# Designing a nanobody against a DUF3081 domain protein

The target is a DUF3081 domain-containing protein from Shewanella colwelliana.

Target sequence: METQIKFTKALLAYSRVTHCGEKTARGYQFNDVEVWADFDGYTCYMQSGGVTLTLLFHGKFLLEYDSRDKLKRFIRQLDKLAH

Starting nanobody, numbered sequentially along the chain: QVQLVESGGGLAQAGGSLRLSCAASGRTSSLDAMAWFRQPPGKEREFVAAGNRRTGRAYYADSVKGRFTISRDNAKNTVYLQMNSLKPEDTAVYYCAAARGAFDVLLGRGVYWGQGTQVTVSS

Folding the sequences together gives this model.
């Protein structure tokens, strides 16, 4: 399931939220997906439905979730945003 | 509205050094990321180094790590690339890039580019 996430797809989804979303205190929100970056911009985050995806500038990512159902929904949202 | 001008390119021998400069002008206050790319002869442009103008934190391609150092002079609105231990494979046109954030540079979105400066390293 985690192998269905690719760094380039996630980065495209991040870009969609920053382009189409509304500015928040720490980043941007589009529908139920919020994105933001750390203070130096080499790490960025996408969060929705209790799932957090961390994108690292060197092309790796980390996932934090507490159920496979939440992750499955998150992956579908990524796919829609990256199209 | 934003202009980037590279300088400092030229000829070097293997093992030598060069320092590239990228002077930025115009509305640059929101552009936190400055980066260097290069295009070797007959190849696609590739990432070399990135620096954050606010924090000074840098990131390097594996092929240049330990040999190249990015730095900045915010008073002059200028970013530098110190290139040490040069190799013939470092021969390329070097481009300066600026964007709001580092990931914007990777995406190629909202990126301002300089005209490039030639670096040639002979054996």
């Amino acid at each position: 399931m985690e192998t269905q996430i690719k760094f380039t797809k996630a980065l495209l989804a991040y870009s969609r939220v920053t382009h189409c979303g509304e500015k928040t205190a720490r980043g941007y929100q589009f529908n139920d997906v919020e994105v933001w970056a750390d203070f130096d911009g080499y790490t960025c985050y996408m969060q929705s439905g209790g799932v957090t995806l961390t994108l690292l500038f060197h092309g790796k990512f980390l996932l934090e979730y507490d159920s496979r159902d939440k992750l499955k929904r998150f992956i579908r949202q990524l796919d829609k945003l990256a199209h | 509205q934003v202009q980037l001008v590279e300088s400092g390119g030229g000829l070097a021998q293997a093992g030598g050094s060069l320092r590239l400069s990228c002077a930025a002008s115009g509305r640059t206050s929101s552009l936190d990321a400055m980066a260097w790319f290069r295009q070797p002869p007959g190849k696609e442009r590739e990432f070399v180094a990135a620096g954050n103008r606010r924090t000074g934190r840098a990131y390097y391609a594996d092929s240049v790590k330990g040999r190249f150092t990015i730095s900045r002079d915010n008073a002059k609105n200028t970013v530098y690339l110190q290139m040490n231990s040069l190799k013939p494979e470092d021969t390329a046109v070097y481009y300066c890039a600026a964007a709001r954030g580092a990931f914007d540079v990777l995406l190629g979105r909202g990126v301002y580019w300089g005209q490039g400066t030639q670096v040639t390293v002979s054996s």

All structures here are models, and all binding effects are predicted from their interfaces rather than measured.

## CDR2 and the target's loops

The first variant, N52H in the nanobody's CDR2, is predicted to destabilize the complex. In the starting design, N52 rests against target D40 and hydrogen-bonds to its backbone, while its own backbone bonds to target Y42. With histidine, no reliable binding geometry emerges. The ring may be too bulky to reproduce the amide's fit against this loop.

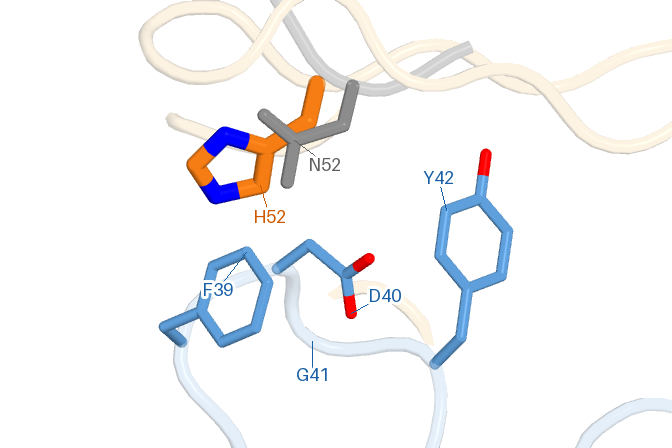
Nanobody N52H beside target F39, D40, G41 and Y42, with the old side chain in gray, the new one in orange and target residues in blue. Only one of the repeated predictions is pictured each time, with dashes for its possible hydrogen bonds; the discussion ignores those that don't recur across predictions.

A58Y, also in CDR2, is computed to be strongly unfavorable. The alanine only grazes target Y42, and the variant cannot be placed with confidence. So faint a contact does not explain the penalty. The starting design remains the current lead.

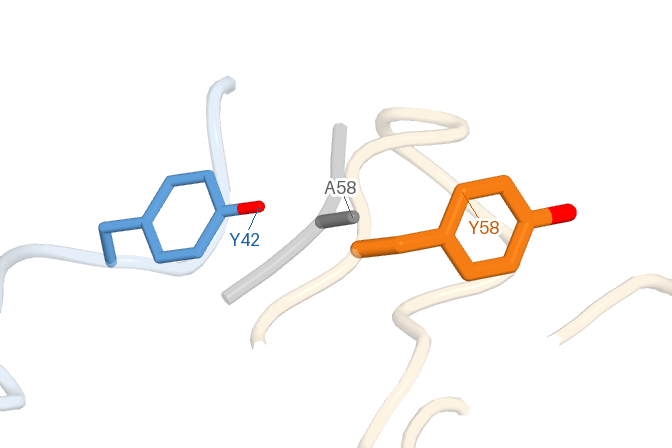
Nanobody A58Y near target Y42.

## CDR3 and the helical face

For L106N in CDR3, the predicted effect is strongly negative. The leucine lies against target F57, whereas the asparagine variant has no dependable placement. An amide is close to leucine in size but needs hydrogen-bond partners, so it probably suits this hydrophobic surface poorly.

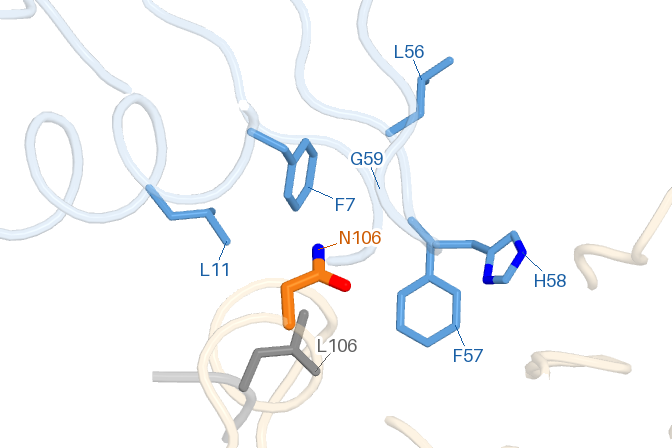
Nanobody L106N with target F7, L11, L56, F57 and H58.

Combining R100L and R109V in CDR3 is expected to hurt. R100 only brushes target Y28, but R109 hydrogen-bonds to S15, T18 and H19 on the target's helix. Valine's side chain cannot make those bonds, a plausible reason why the variant's position becomes uncertain, although R100L may contribute too. Both arginines stay.

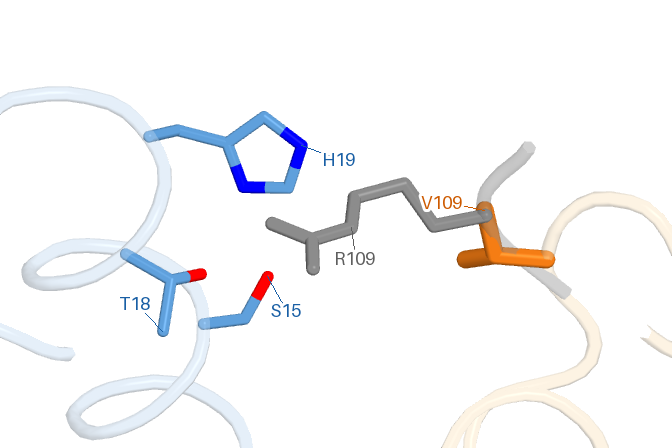
Nanobody R109V beside target S15, T18 and H19.

## Around target Y42

A33I in CDR1, together with R57A in CDR2, is predicted to stabilize the complex. Where A33 has no consistent contact, I33 reaches target Y42. Nanobody position 57 gives up its salt bridge to target D40 and its packing against Y42, but the alanine still touches D40 and keeps the backbone hydrogen bond to Y42.

Nearby, nanobody A50 shifts its packing from target F57 to Y42, G51 loses its backbone bond to Y42, and N52 no longer rests against D40. In CDR3, L106 gains target F7 and L107 gains target L12. Better hydrophobic seating may outweigh the lost salt bridge, but neither substitution can be credited alone. The pair becomes the current lead.

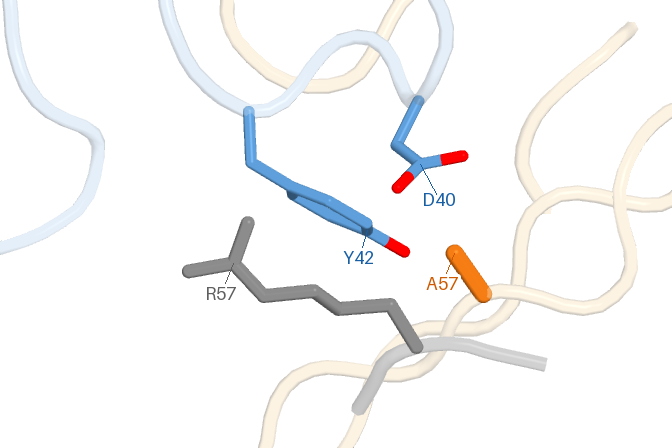
Nanobody R57A next to target D40 and Y42.

Adding S29F in CDR1 and G51Q in CDR2 is computed to be favorable. Position 29 has no regular target contact before or after, and position 51 merely skims target Y42 in both forms. Nanobody I33 and A50 actually lose their packing against Y42, so the contacts do not account for the gain. Both substitutions are carried forward.

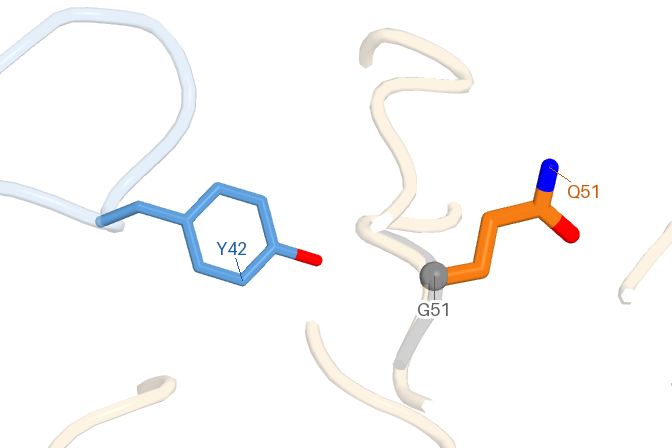
Nanobody G51Q near target Y42.

## Along the CDR3 loop

L107R is expected to hurt substantially. Nanobody L107 sits against L11 and L12 on the target's helix, and with arginine the models yield no trustworthy complex. A long, charged side chain is probably a poor match for these leucines.

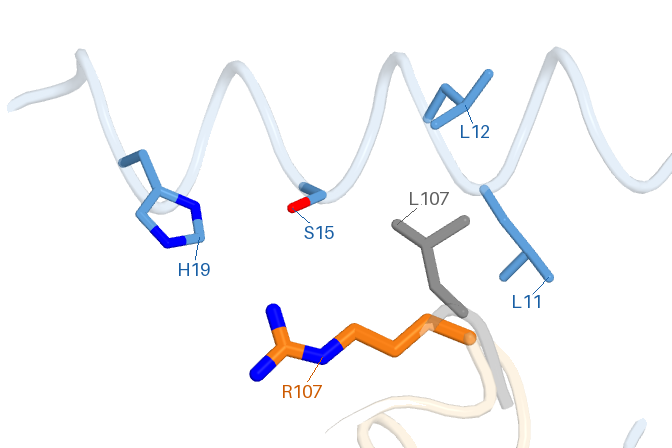
Nanobody L107R with target L11, L12, S15 and H19.

A large destabilization is also predicted for A102Q. The nanobody's alanine nestles against target Y42 and F57, while the glutamine variant finds no well-defined orientation. The likely inference is that a methyl group fits against these rings and a longer, polar side chain does not.

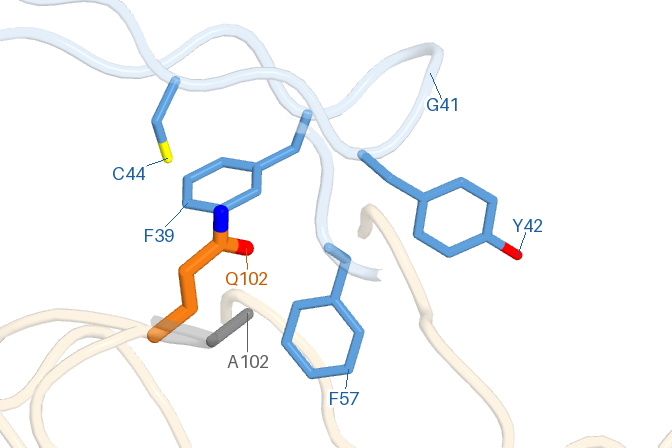
Nanobody A102Q among target F39, G41, Y42, C44 and F57.

The predicted effect of L106I is negative. Isoleucine keeps the contact with target F57 but exchanges target F7 for L11. Elsewhere, nanobody R100 loses a hydrogen bond to target Y28, and nanobody F103 loses touch with target Y14. Moving the branch closer to the backbone may shift the loop. Taken with L106N, this suggests that the position needs leucine's shape as well as its hydrophobicity.

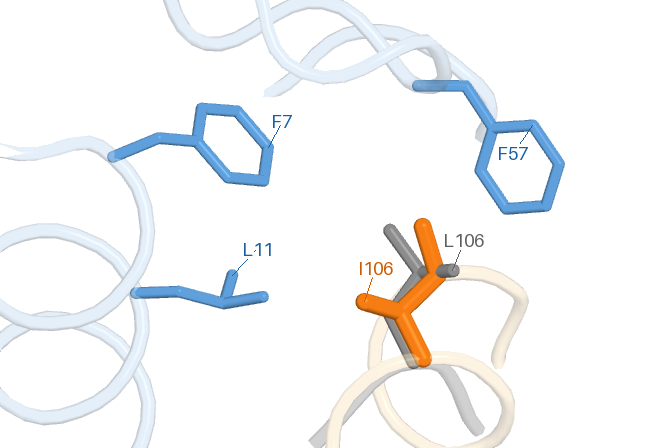
Nanobody L106I against target F7, L11 and F57.

G101L is expected to help. The glycine makes no lasting contact, whereas leucine reaches T18 on the target's helix. Threonine carries a methyl group as well as a hydroxyl, so the gain plausibly comes from added nonpolar contact, perhaps aided by a less flexible CDR3. This variant becomes the current lead.

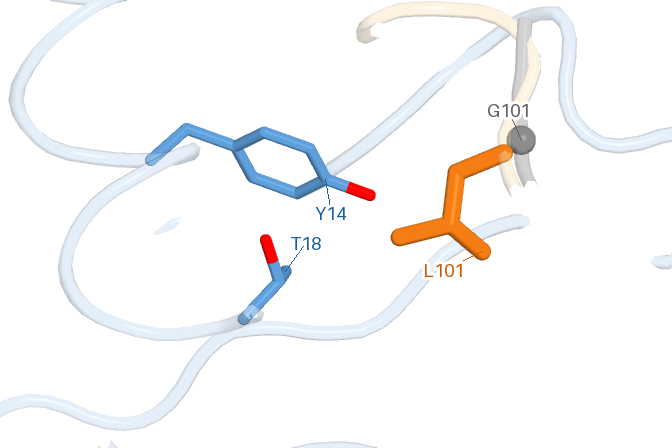
Nanobody G101L beside target Y14 and T18.

## Across CDR2 and CDR3

A50L in CDR2 with R100T in CDR3 is computed to be highly unfavorable. In the current lead, A50 again lies against target Y42 and bonds to it through the backbone, while R100 hydrogen-bonds to target Y28 and the backbone of T18. The variant has no convincing docked arrangement. Leucine could crowd Y42, and threonine is probably too short to replace the arginine's bonds, but the two effects cannot be separated.

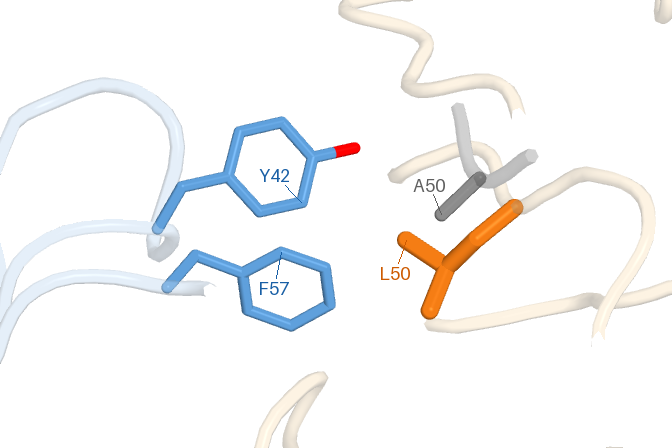
Nanobody A50L near target Y42 and F57.

Pairing L106I with L107F is predicted to destabilize the complex severely. The original leucines cover target F7 and F57, and target L11 and L12, respectively, and the variant cannot be positioned reliably. L106I alone carries a smaller penalty on the previous lead, which suggests that the phenylalanine ring adds a misfit, by itself or through its neighbor.

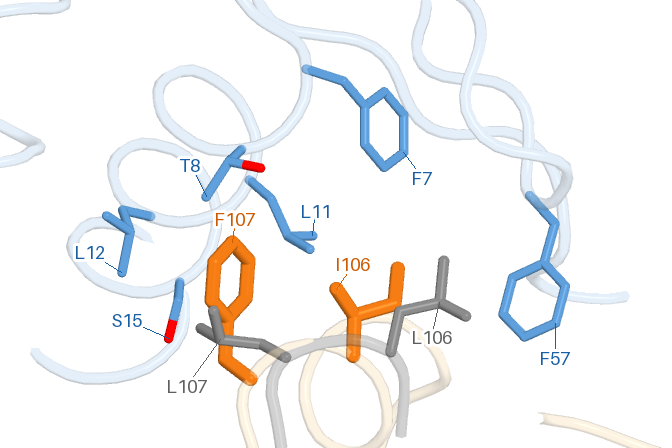
Nanobody L106I and L107F laid onto the earlier design's pose, with target F7, L11, L12 and F57.

For A50S with T55Y, both in CDR2, the predicted effect is negative. Serine retains the alanine's contacts with target Y42, adds a hydrogen bond to it and reaches target F57. Tyrosine keeps the threonine's contact with target F39 but loses its hydrogen bond to D40.

Meanwhile, nanobody Q51 gains a backbone bond to Y42, N52 settles against D40, and A57 loses its backbone bond to Y42. The lost bonds may matter more than the new ones, though neither substitution is tested alone. Added contacts do not guarantee a better prediction.

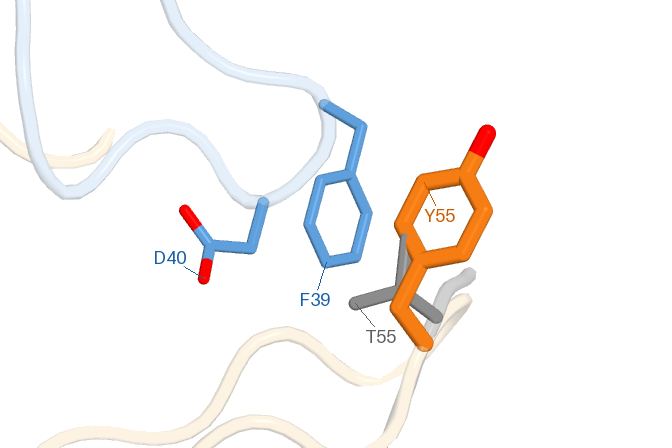
Nanobody T55Y beside target F39 and D40.

A57V in CDR2 with D104N in CDR3 is expected to hurt considerably. Nanobody A57 touches target D40 and makes a backbone bond to Y42, while D104 has only marginal contact with target S15 and H19. The variant's placement is unresolved. Position 57 accommodates arginine in the starting design, so size alone is an unlikely cause. Valine's branching near the backbone, or the loss of the aspartate's charge, could be responsible.

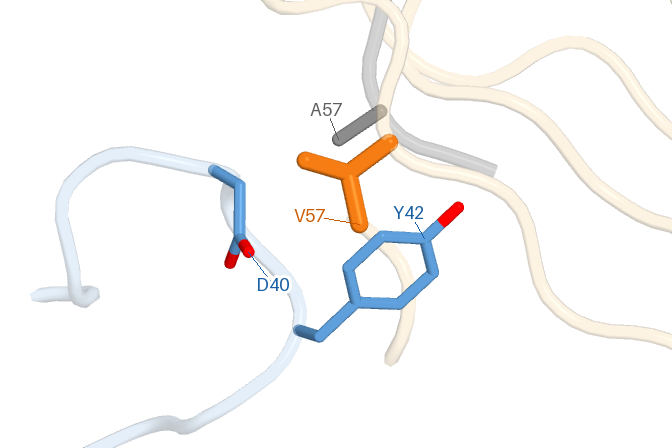
Nanobody A57V next to target D40 and Y42.

The CDR2 pair A50L and N52Y is computed to be very unfavorable. Both original residues bond to target Y42 through their backbones, and N52 also bonds to the backbone of target D40. No credible binding mode is found once both are enlarged. Crowding would fit the earlier results with N52H and the other A50L variant, although the share of each substitution is unknown.

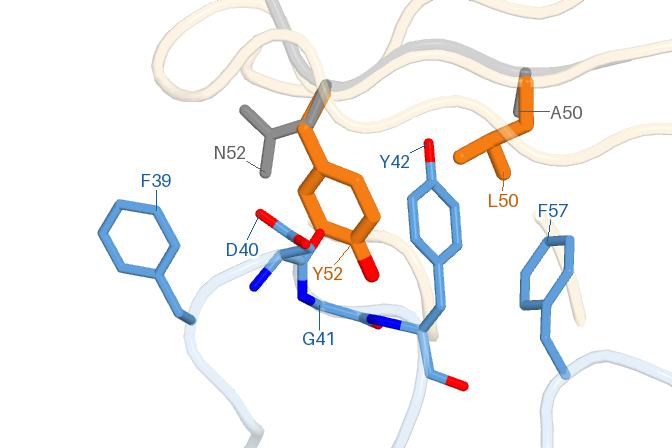
Nanobody A50L and N52Y laid onto the earlier design's pose, with target F39, D40, Y42 and F57.

L107V in CDR3 is predicted to destabilize the complex greatly. The shorter valine still meets target L11 but no longer reaches L12, and nanobody R109 loses its hydrogen bond to target S15. Together with the arginine and phenylalanine variants, this suggests that leucine's length and shape help seat CDR3 on the helix.

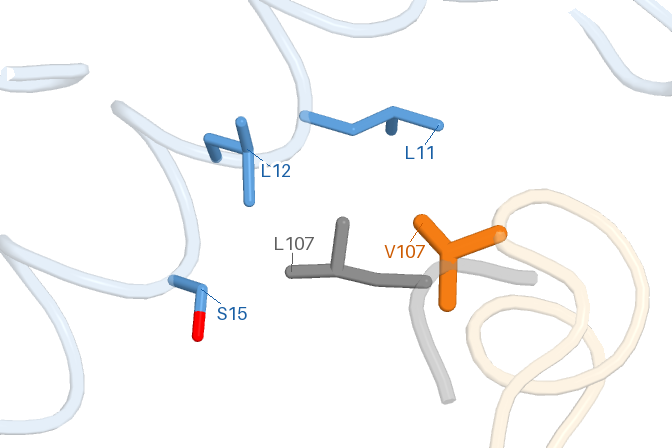
Nanobody L107V with target L11, L12 and S15.

## The whole interface

The best design overall carries S29F, A33I, G51Q, R57A and G101L. It is predicted to bind far better than the starting nanobody, and its interface is modelled with confidence.

Final sequence: QVQLVESGGGLAQAGGSLRLSCAASGRTFSLDIMAWFRQPPGKEREFVAAQNRRTGAAYYADSVKGRFTISRDNAKNTVYLQMNSLKPEDTAVYYCAAARLAFDVLLGRGVYWGQGTQVTVSS

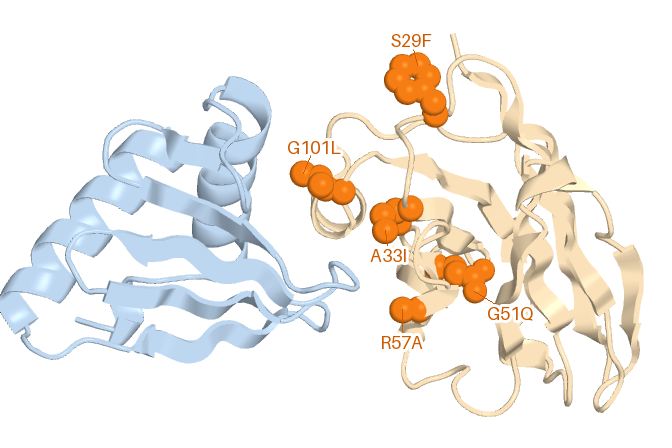
The final complex, with the target in pale blue, the nanobody in pale orange and side chains that differ from the start as orange spheres.

The predictions favor a closely fitted hydrophobic CDR3. Nanobody F103, which is never varied, lies at the center, touching target F7, L11, Y14, Y42, T43, C44, L55, L56 and F57. Around it, they favor a small alanine at 102 against target Y42 and F57, leucine at 106 against F7 and F57, and leucine at 107 against L11 and L12. Leucine at 101 extends the interface to target T18.

At the polar edge, the favored design keeps nanobody R100 bonded to target T18 and Y28, and R109 bonded to S15, though these arginines are only tested in paired substitutions.

Along the target's loop from F39 to Y42, the predictions favor compact CDR2 residues: A50, N52, T55 and A57. These hydrogen-bond to target D40 and Y42, and a salt bridge to D40 appears dispensable. The nanobody's unvaried F47 and Y59 supply aromatic contacts with target F57, and Y59 also bonds to target H58.

The changes to avoid, according to the predictions, are polar or charged side chains at nanobody positions 102, 106 and 107, rings at 52 and 58, and probably extra bulk at 50. Even conservative hydrophobic replacements for L106 and L107 are computed to be unfavorable, so this target appears to select for shape as well as chemistry.